# Reshaping an antibody interface on a DUF4314 protein

The target is a DUF4314 domain-containing protein from unclassified Eubacteriales, possibly one domain of a longer chain.

Target sequence: MRFPSEKAVEALRKQYPVGARVELVHMDDQYSKLKPGDRGYVEHIDDAGGLHVRWDSGSGLALDFFEDSYRLVTAEELEAEKAQAEQTQEENEDEDELEL

Starting antibody Fv: VH: EVKLHQSGAELVNPGASVKISCKAPGYTYEVNFIEWVKQRPGHGLEWIGEILVFAGIANYNEKFKDKATFTADTSSNTAYMQLSSLTSDDSAVYYCAKGSAKYWGQGTTVTVSS VL: DIELTQSPSSMYASLGERVTITCKASQDIYNKLNWFQQKPGKSPKTLIYHASNLMDGVPSRFSGSGSGQDYSLIISSLEFEDMGIYYCLQSVEVPLTFGGGTKLELK

In silico complex, binder last:
């Protein structure tokens, strides 16, 4: 069975630490409901180089070291996400007040 | 869409070296493996090895470990293969590929003159 | 190294004919087998990944089957554009290895 080197797994763990925000770039899995652009948080990287992610969608699907592509969400993109989340929460709070 | 673009054809002298590039559109620090494949008439296709681009970490087919050297430029998301001590046996078309050879570059023809 | 043996090495077929190409592995490869087509002077084009999954944009007349050591590529109704050389590739262990190819020519 094809496995990454220990050096490659170590490099991956250094670049993608636990809690890092990641985005799916490419996956050839016709049964997965994940799509490019989906985001999650790194939970861990196993010894086979599999990236275990808590996806925003609720999926627990791990990404394959050799065949899947993913990236870190940038600091600028993180700020954009925070701004959008605050806007969405503000809208939800307004709806709840109207229902009261 | 995955598109791999390779550098142009090379005509080189025996004993020289040549360096082939493979550019994949993508993000800095994207997790990407680029694989290198040799094709010669009568010898089929041979996997030379692969490189993890963002880290510059290579894994070679034992057959090619003294022939090929892989490097990468993370900022341009570009992989390189250098072939050393060229002989007529190194005349071939060289492909880069991605995703366990699902996506292929256009190929780079290397011709070692006699 | 895992050896992949393709059959036939070459064949002639007529338009509309069903074509079957086989690939036998020297050991179990757990469906980690890809099929690709190569036309003269062109780069490879992957048709099938992981034994049976069709790549995006590949016509539905192509299909893959098999498991263990025995795999097949099937063209349900041959088209003129299907001429070329077909290869199998295993990715279950390094080095990745290729079949010897099957040249498909129009009768």

The site combines a helical stretch of the target (K7, A8, A11, L12, Q15), strand residues (V25, H26, S69 to R71) and loops. Those loops supply the N-terminal M1 and R2, the acidic D28, D29 and E67, and the aromatic Y16, F65 and F66. Numbering is sequential along each chain, with no antibody scheme applied.

Every structure and binding change here comes from computer prediction, with nothing measured. Each step makes one replacement in the parent sequence, the best design up to that point.

## 1. Heavy-chain L52W

Heavy-chain L52, in CDR-H2, rests against target A8. Predicted binding strength for the L52W variant seems lower than for the parent sequence, so leucine stays.

Tryptophan reaches target A11, L12 and F65, while heavy-chain F54 loses its hold on A11 and L12. The big ring probably displaces a neighbor that already covers this surface.

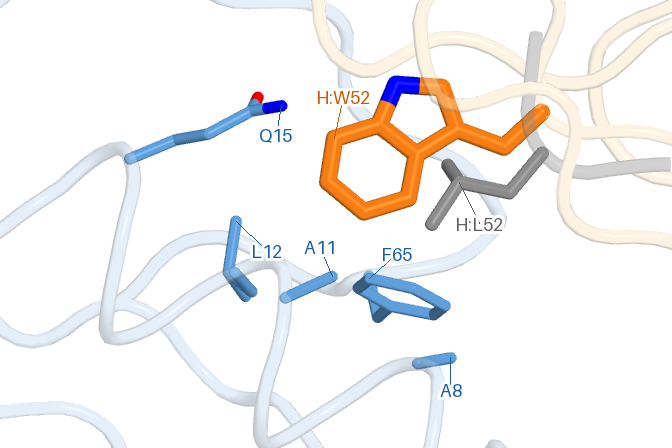
Heavy-chain L52W by target A8, A11, L12, Q15 and F65, with the old side chain gray, the new one orange and the target blue. In every panel, a dashed line is a polar contact in that particular model; the description keeps to bonds found in a majority of the models.

## 2. Light-chain Y49H

Light-chain Y49, a framework residue, lies against target D28 and hydrogen bonds to its backbone. The prediction for Y49H is probably indistinguishable from the parent sequence, which stands.

Histidine preserves both interactions, though light-chain H50 loses its bond to target E67. A smaller polar ring appears able to do the same job.

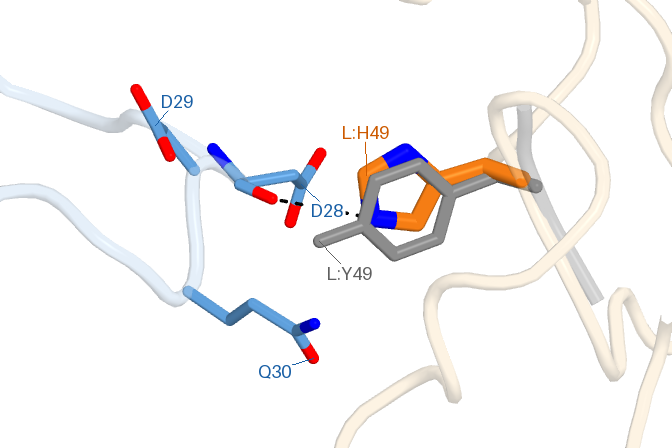
Light-chain Y49H near target D28, D29 and Q30.

## 3. Light-chain N53G

In CDR-L2, light-chain N53 hydrogen bonds to target Q30. Following N53G, the modelled complex is about equally stable, and asparagine is retained.

Glycine only grazes Q30, and light-chain Y49 shifts its backbone bond from target D28 to Q30. The asparagine's bond may be worth little, or the shift may compensate.

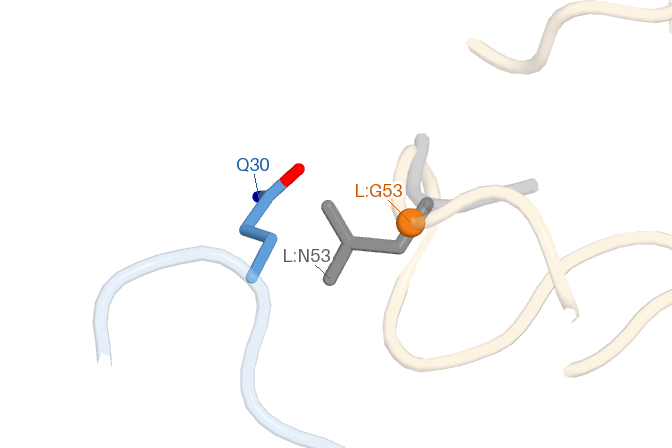
Light-chain N53G beside target Q30.

## 4. Light-chain Y30S

Light-chain Y30, in CDR-L1, leans on target M1. Y30S has no clear effect on predicted binding and is not adopted.

Serine makes no lasting contact with the target. Chain ends are often mobile, which could explain why covering M1 earns so little.

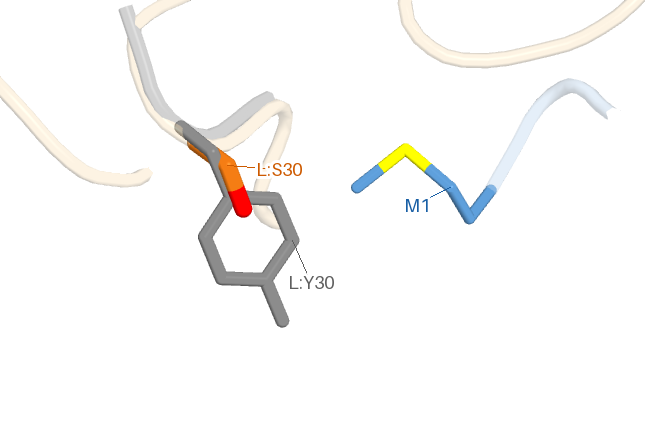
Light-chain Y30S near target M1.

## 5. Light-chain V94S

Light-chain V94, in CDR-L3, sits against target R2. Computed binding strength for V94S seems higher, and this variant becomes the parent sequence.

Serine hardly reaches R2, so no new contact explains the gain. A small polar residue may simply suit the surroundings of a charged arginine better than a branched hydrocarbon does.

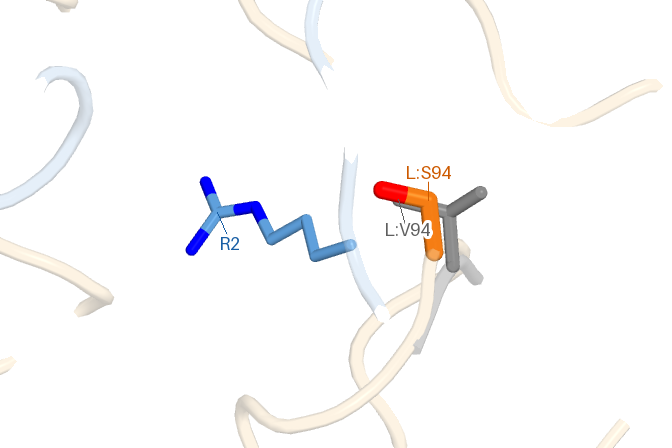
Light-chain V94S beside target R2.

## 6. Heavy-chain N32Q

Heavy-chain N32, in CDR-H1, only brushes target S69. N32Q is predicted to bind more tightly than the parent sequence and is carried forward.

Glutamine is just as marginal at S69. Elsewhere, light-chain Y49 bonds to the backbone of target Q30 and light-chain N53 settles against that residue, while heavy-chain Y29 lets go of target Q15 and Y16. The benefit may come from a small change in how the antibody sits.

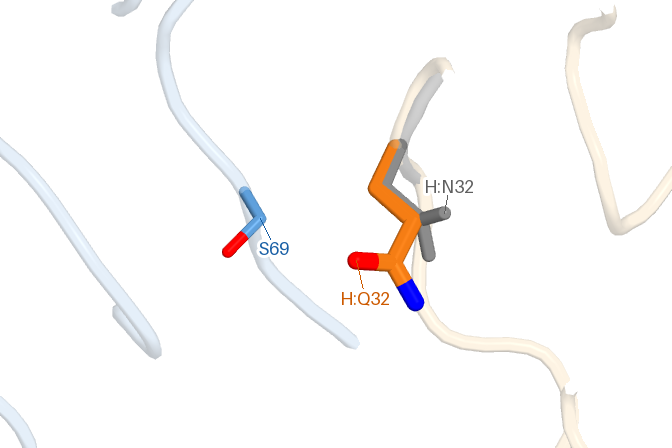
Heavy-chain N32Q near target S69.

## 7. Heavy-chain V31S

Heavy-chain V31 nestles among target L12, Y16 and Y70, and forms a backbone-to-backbone hydrogen bond with Y70. Following V31S, the predicted complex is about as stable as before, so valine remains.

Serine gives up L12 but keeps the backbone pairing and adds hydrogen bonds with Y16 and Y70. Polar gains plausibly offset the lost hydrophobic contact.

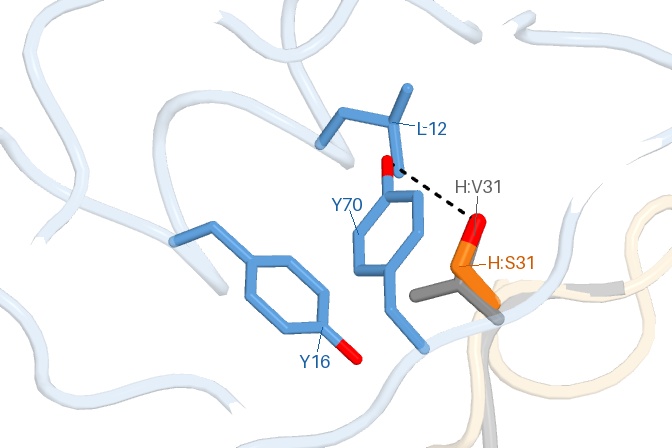
Heavy-chain V31S among target L12, Y16 and Y70.

## 8. Heavy-chain E30Q

Heavy-chain E30 touches target V25 and S69 and hydrogen bonds to the latter. E30Q leaves computed binding essentially unchanged and is set aside.

Glutamine keeps the V25 contact and the S69 bond. This suggests that the negative charge is dispensable when shape and hydrogen bonding are preserved.

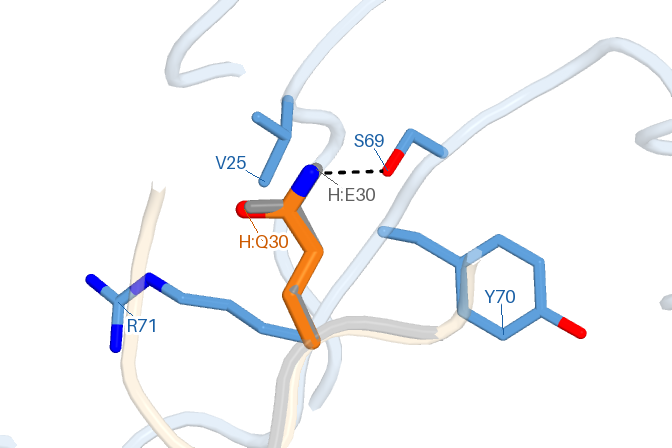
Heavy-chain E30Q by target V25, S69, Y70 and R71.

## 9. Light-chain L96K

Light-chain L96, in CDR-L3, lies alongside target R2. Predicted binding strength for L96K seems lower than for the parent sequence, which keeps its leucine.

Lysine brings a positive charge close to the arginine. Repulsion is the likely cost, at a spot where heavy-chain E50 already gives R2 an oppositely charged partner.

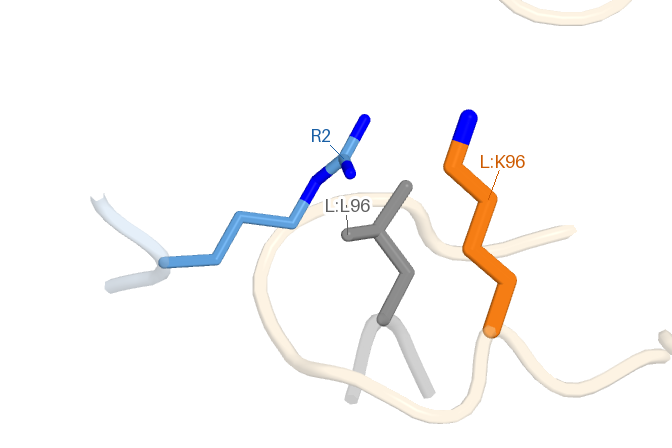
Light-chain L96K beside target R2.

## 10. Heavy-chain F54Y

Heavy-chain F54, in CDR-H2, covers target A11, L12 and Q15. The model has F54Y as probably looser than the parent sequence, and it is dropped.

Tyrosine hydrogen bonds to Q15 and the A11 backbone, but nonpolar contact with A11 is lost and heavy-chain L52 leaves target A8. The new bonds apparently fail to repay the disturbed fit along the helix.

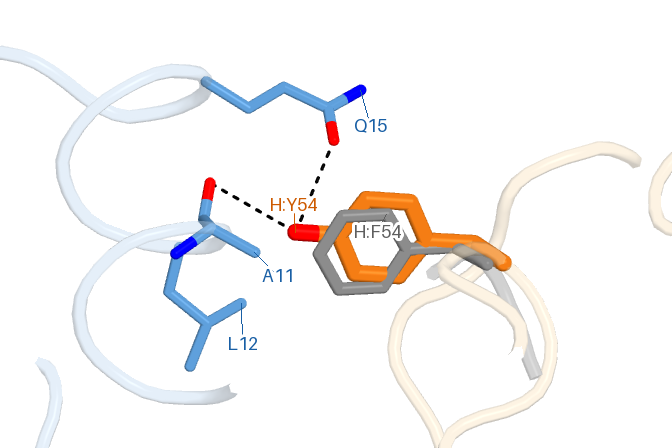
Heavy-chain F54Y against target A11, L12 and Q15.

## 11. Heavy-chain Y103G

Heavy-chain Y103, in CDR-H3, presses against target H26 and D28 and hydrogen bonds to both. Following Y103G, the modelled complex is less stable, so tyrosine stays.

Glycine has no persistent target contact, and heavy-chain V2 also loses H26. Removing both ring and hydroxyl probably strips away an anchor, and glycine may loosen the loop too.

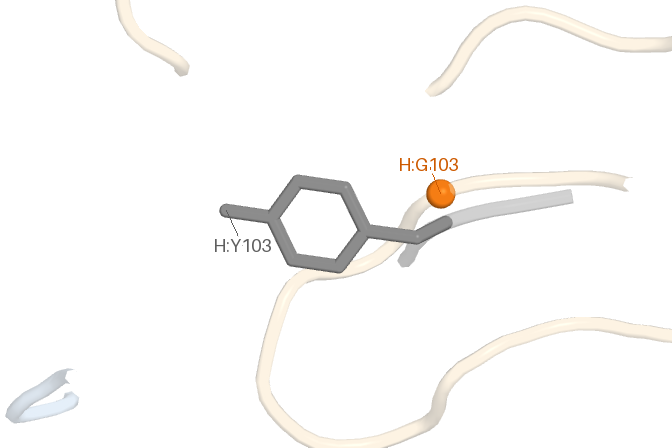
Heavy-chain Y103G, with the old binder laid onto the new pose and no target residue close enough to draw.

## 12. Heavy-chain A55R

Heavy-chain A55, in CDR-H2, makes only glancing contact with target A11. A55R sharply weakens predicted binding and is discarded.

Arginine now rests on A11, while heavy-chain L52 loses target A8. A long, charged side chain may crowd the loop against the helix, though the contacts alone do not explain so large a drop.

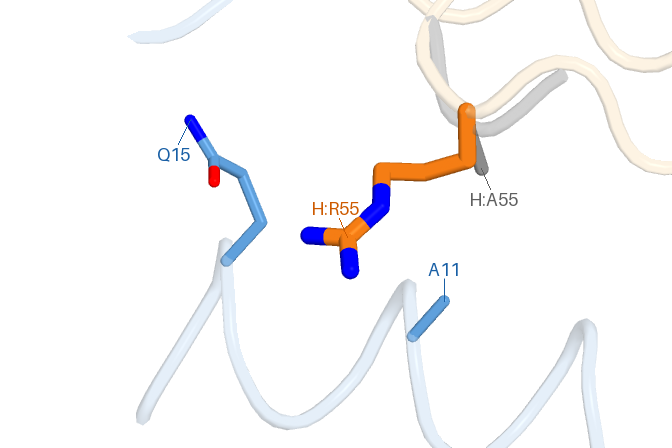
Heavy-chain A55R near target A11 and Q15.

## 13. Heavy-chain V31P

Heavy-chain V31 still contacts target L12, Y16 and Y70, pairing its backbone with that of Y70. Computed binding strength for V31P seems lower, and the parent sequence stands.

Proline touches the same residues but loses the backbone bond. It has no amide hydrogen to donate and restricts the loop's shape. Since serine kept that bond and was tolerated, the backbone probably matters more here than the particular side chain.

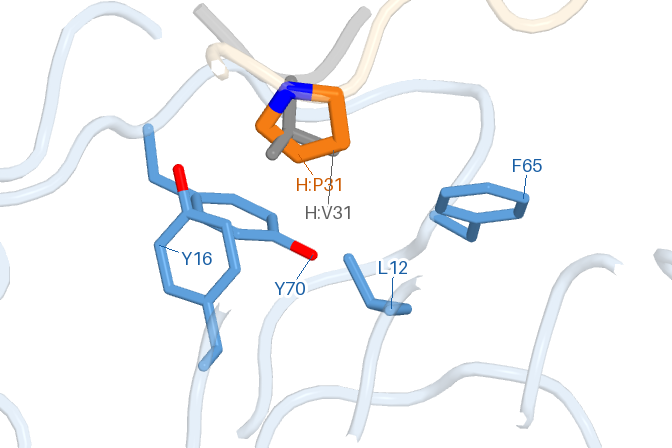
Heavy-chain V31P among target L12, Y16, F65 and Y70.

## 14. Light-chain Y30S

The light-chain Y30 contact with target M1 is tested again, now with V94S and N32Q in place. Y30S is predicted to be indistinguishable from the parent sequence and is left out.

Serine again stays clear of the target, reinforcing the idea that this contact is optional.

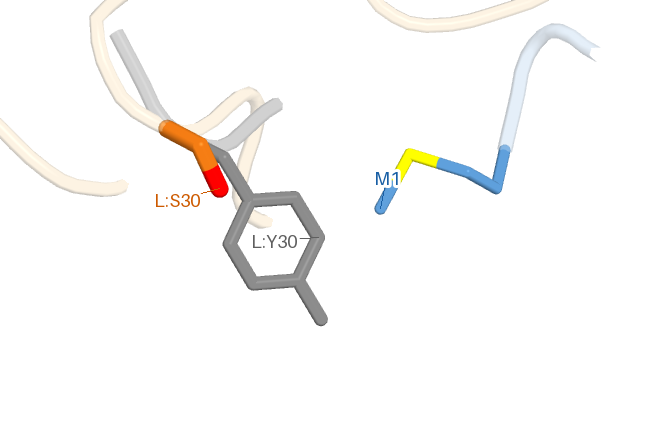
Light-chain Y30S and target M1.

## 15. Heavy-chain S100A

Heavy-chain S100, in CDR-H3, hydrogen bonds to target R2 and E67 and sits against E67. Following S100A, the computed complex is about equally stable, so serine is kept.

Alanine holds the E67 contact without the hydrogen bonds, and light-chain S91 gains a backbone bond to R2. Both charged residues have other partners, which may make the hydroxyl redundant.

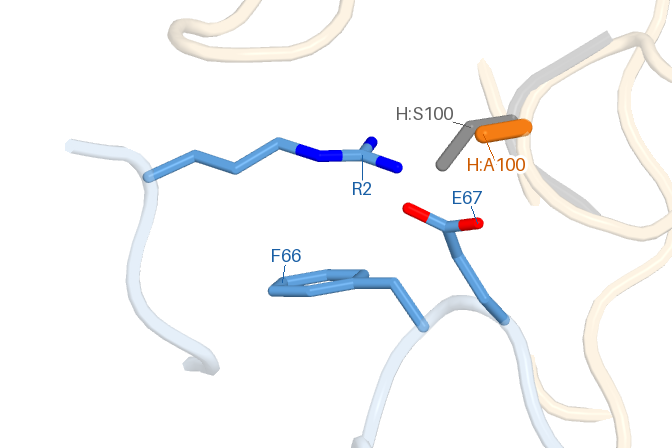
Heavy-chain S100A by target R2, F66 and E67.

## 16. Heavy-chain F33V

Heavy-chain F33, in CDR-H1, meets target F65 and F66. F33V improves predicted binding and joins the parent sequence.

Valine keeps only the F65 contact, and light-chain Y49 moves its bond from the backbone of target Q30 back to that of D28. The smaller hydrophobic residue may relieve crowding against the target's rings.

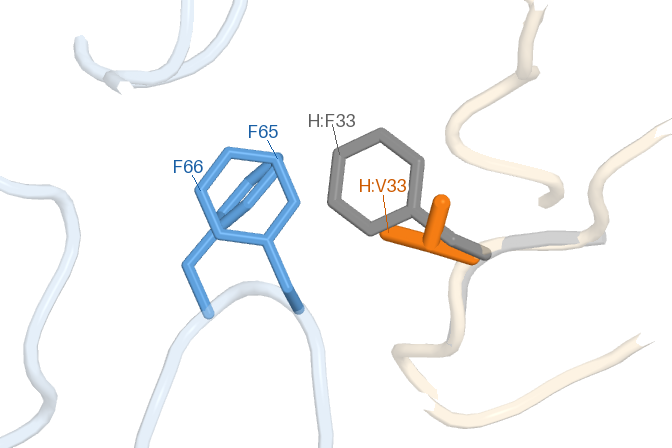
Heavy-chain F33V facing target F65 and F66.

## 17. Light-chain Y49W

Light-chain Y49 rests on target D28 and bonds to its backbone. Predicted binding strength for Y49W seems level with the parent sequence, so tyrosine remains.

Tryptophan spreads across target D28 and D29 but loses the hydrogen bond. Together with histidine in step 2, this suggests that several kinds of ring serve about equally well.

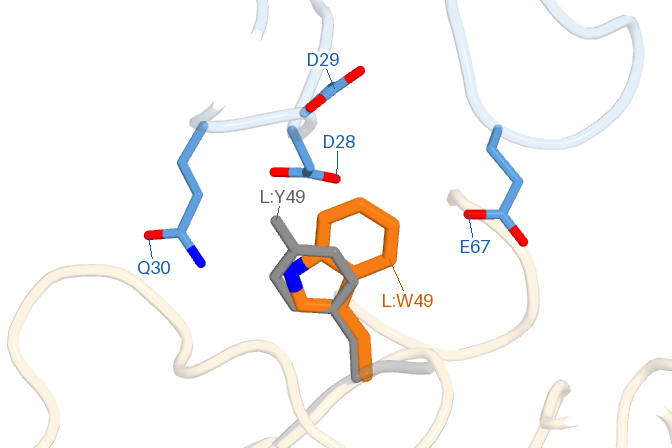
Light-chain Y49W near target D28, D29, Q30 and E67.

## What this target wants

The best design carries light-chain V94S and heavy-chain N32Q+F33V. It is predicted to bind far better than the starting antibody, with a confidently modelled interface.

Final sequence: VH: EVKLHQSGAELVNPGASVKISCKAPGYTYEVQVIEWVKQRPGHGLEWIGEILVFAGIANYNEKFKDKATFTADTSSNTAYMQLSSLTSDDSAVYYCAKGSAKYWGQGTTVTVSS VL: DIELTQSPSSMYASLGERVTITCKASQDIYNKLNWFQQKPGKSPKTLIYHASNLMDGVPSRFSGSGSGQDYSLIISSLEFEDMGIYYCLQSVESPLTFGGGTKLELK

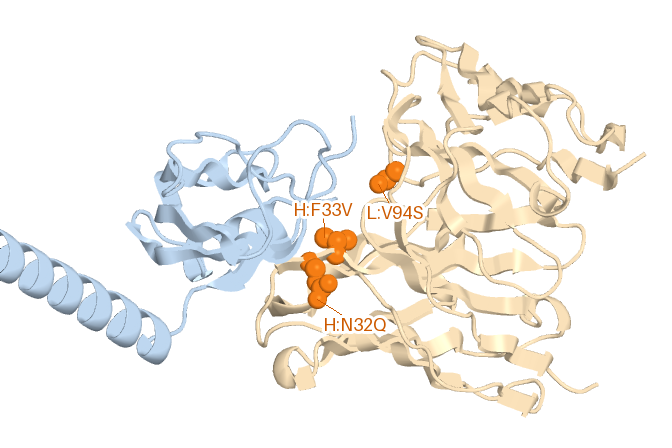
The whole final complex, with the target pale blue, the binder pale orange and side chains that differ from the start as orange spheres.

Along the target helix, the predictions favor a close nonpolar fit from heavy-chain L52 and F54, with a small A55 beside them. They also favor a heavy-chain residue 31, valine or serine, that can pair its backbone with target Y70, and heavy-chain Y103 against target H26 and D28.

Around target R2, the predicted preference is for uncharged light-chain L96 and small, polar light-chain S94. The salt bridges from heavy-chain E50 to target R2 and from heavy-chain K102 to target D28 and E67 persist in the final model, though neither residue was varied. In CDR-H1, glutamine is favored at 32 and a compact hydrophobic residue at 33, facing target F65. Light-chain 30, 49 and 53 and heavy-chain 30 and 100 tolerate the replacements tried.

The predictions argue against extra bulk or a ring hydroxyl on the helix-facing side of CDR-H2, above all arginine at heavy-chain 55. They also disfavor positive charge beside target R2, proline at heavy-chain 31 and loss of the heavy-chain Y103 side chain. Added contact is a poor guide here, since two of the three retained replacements make a side chain smaller.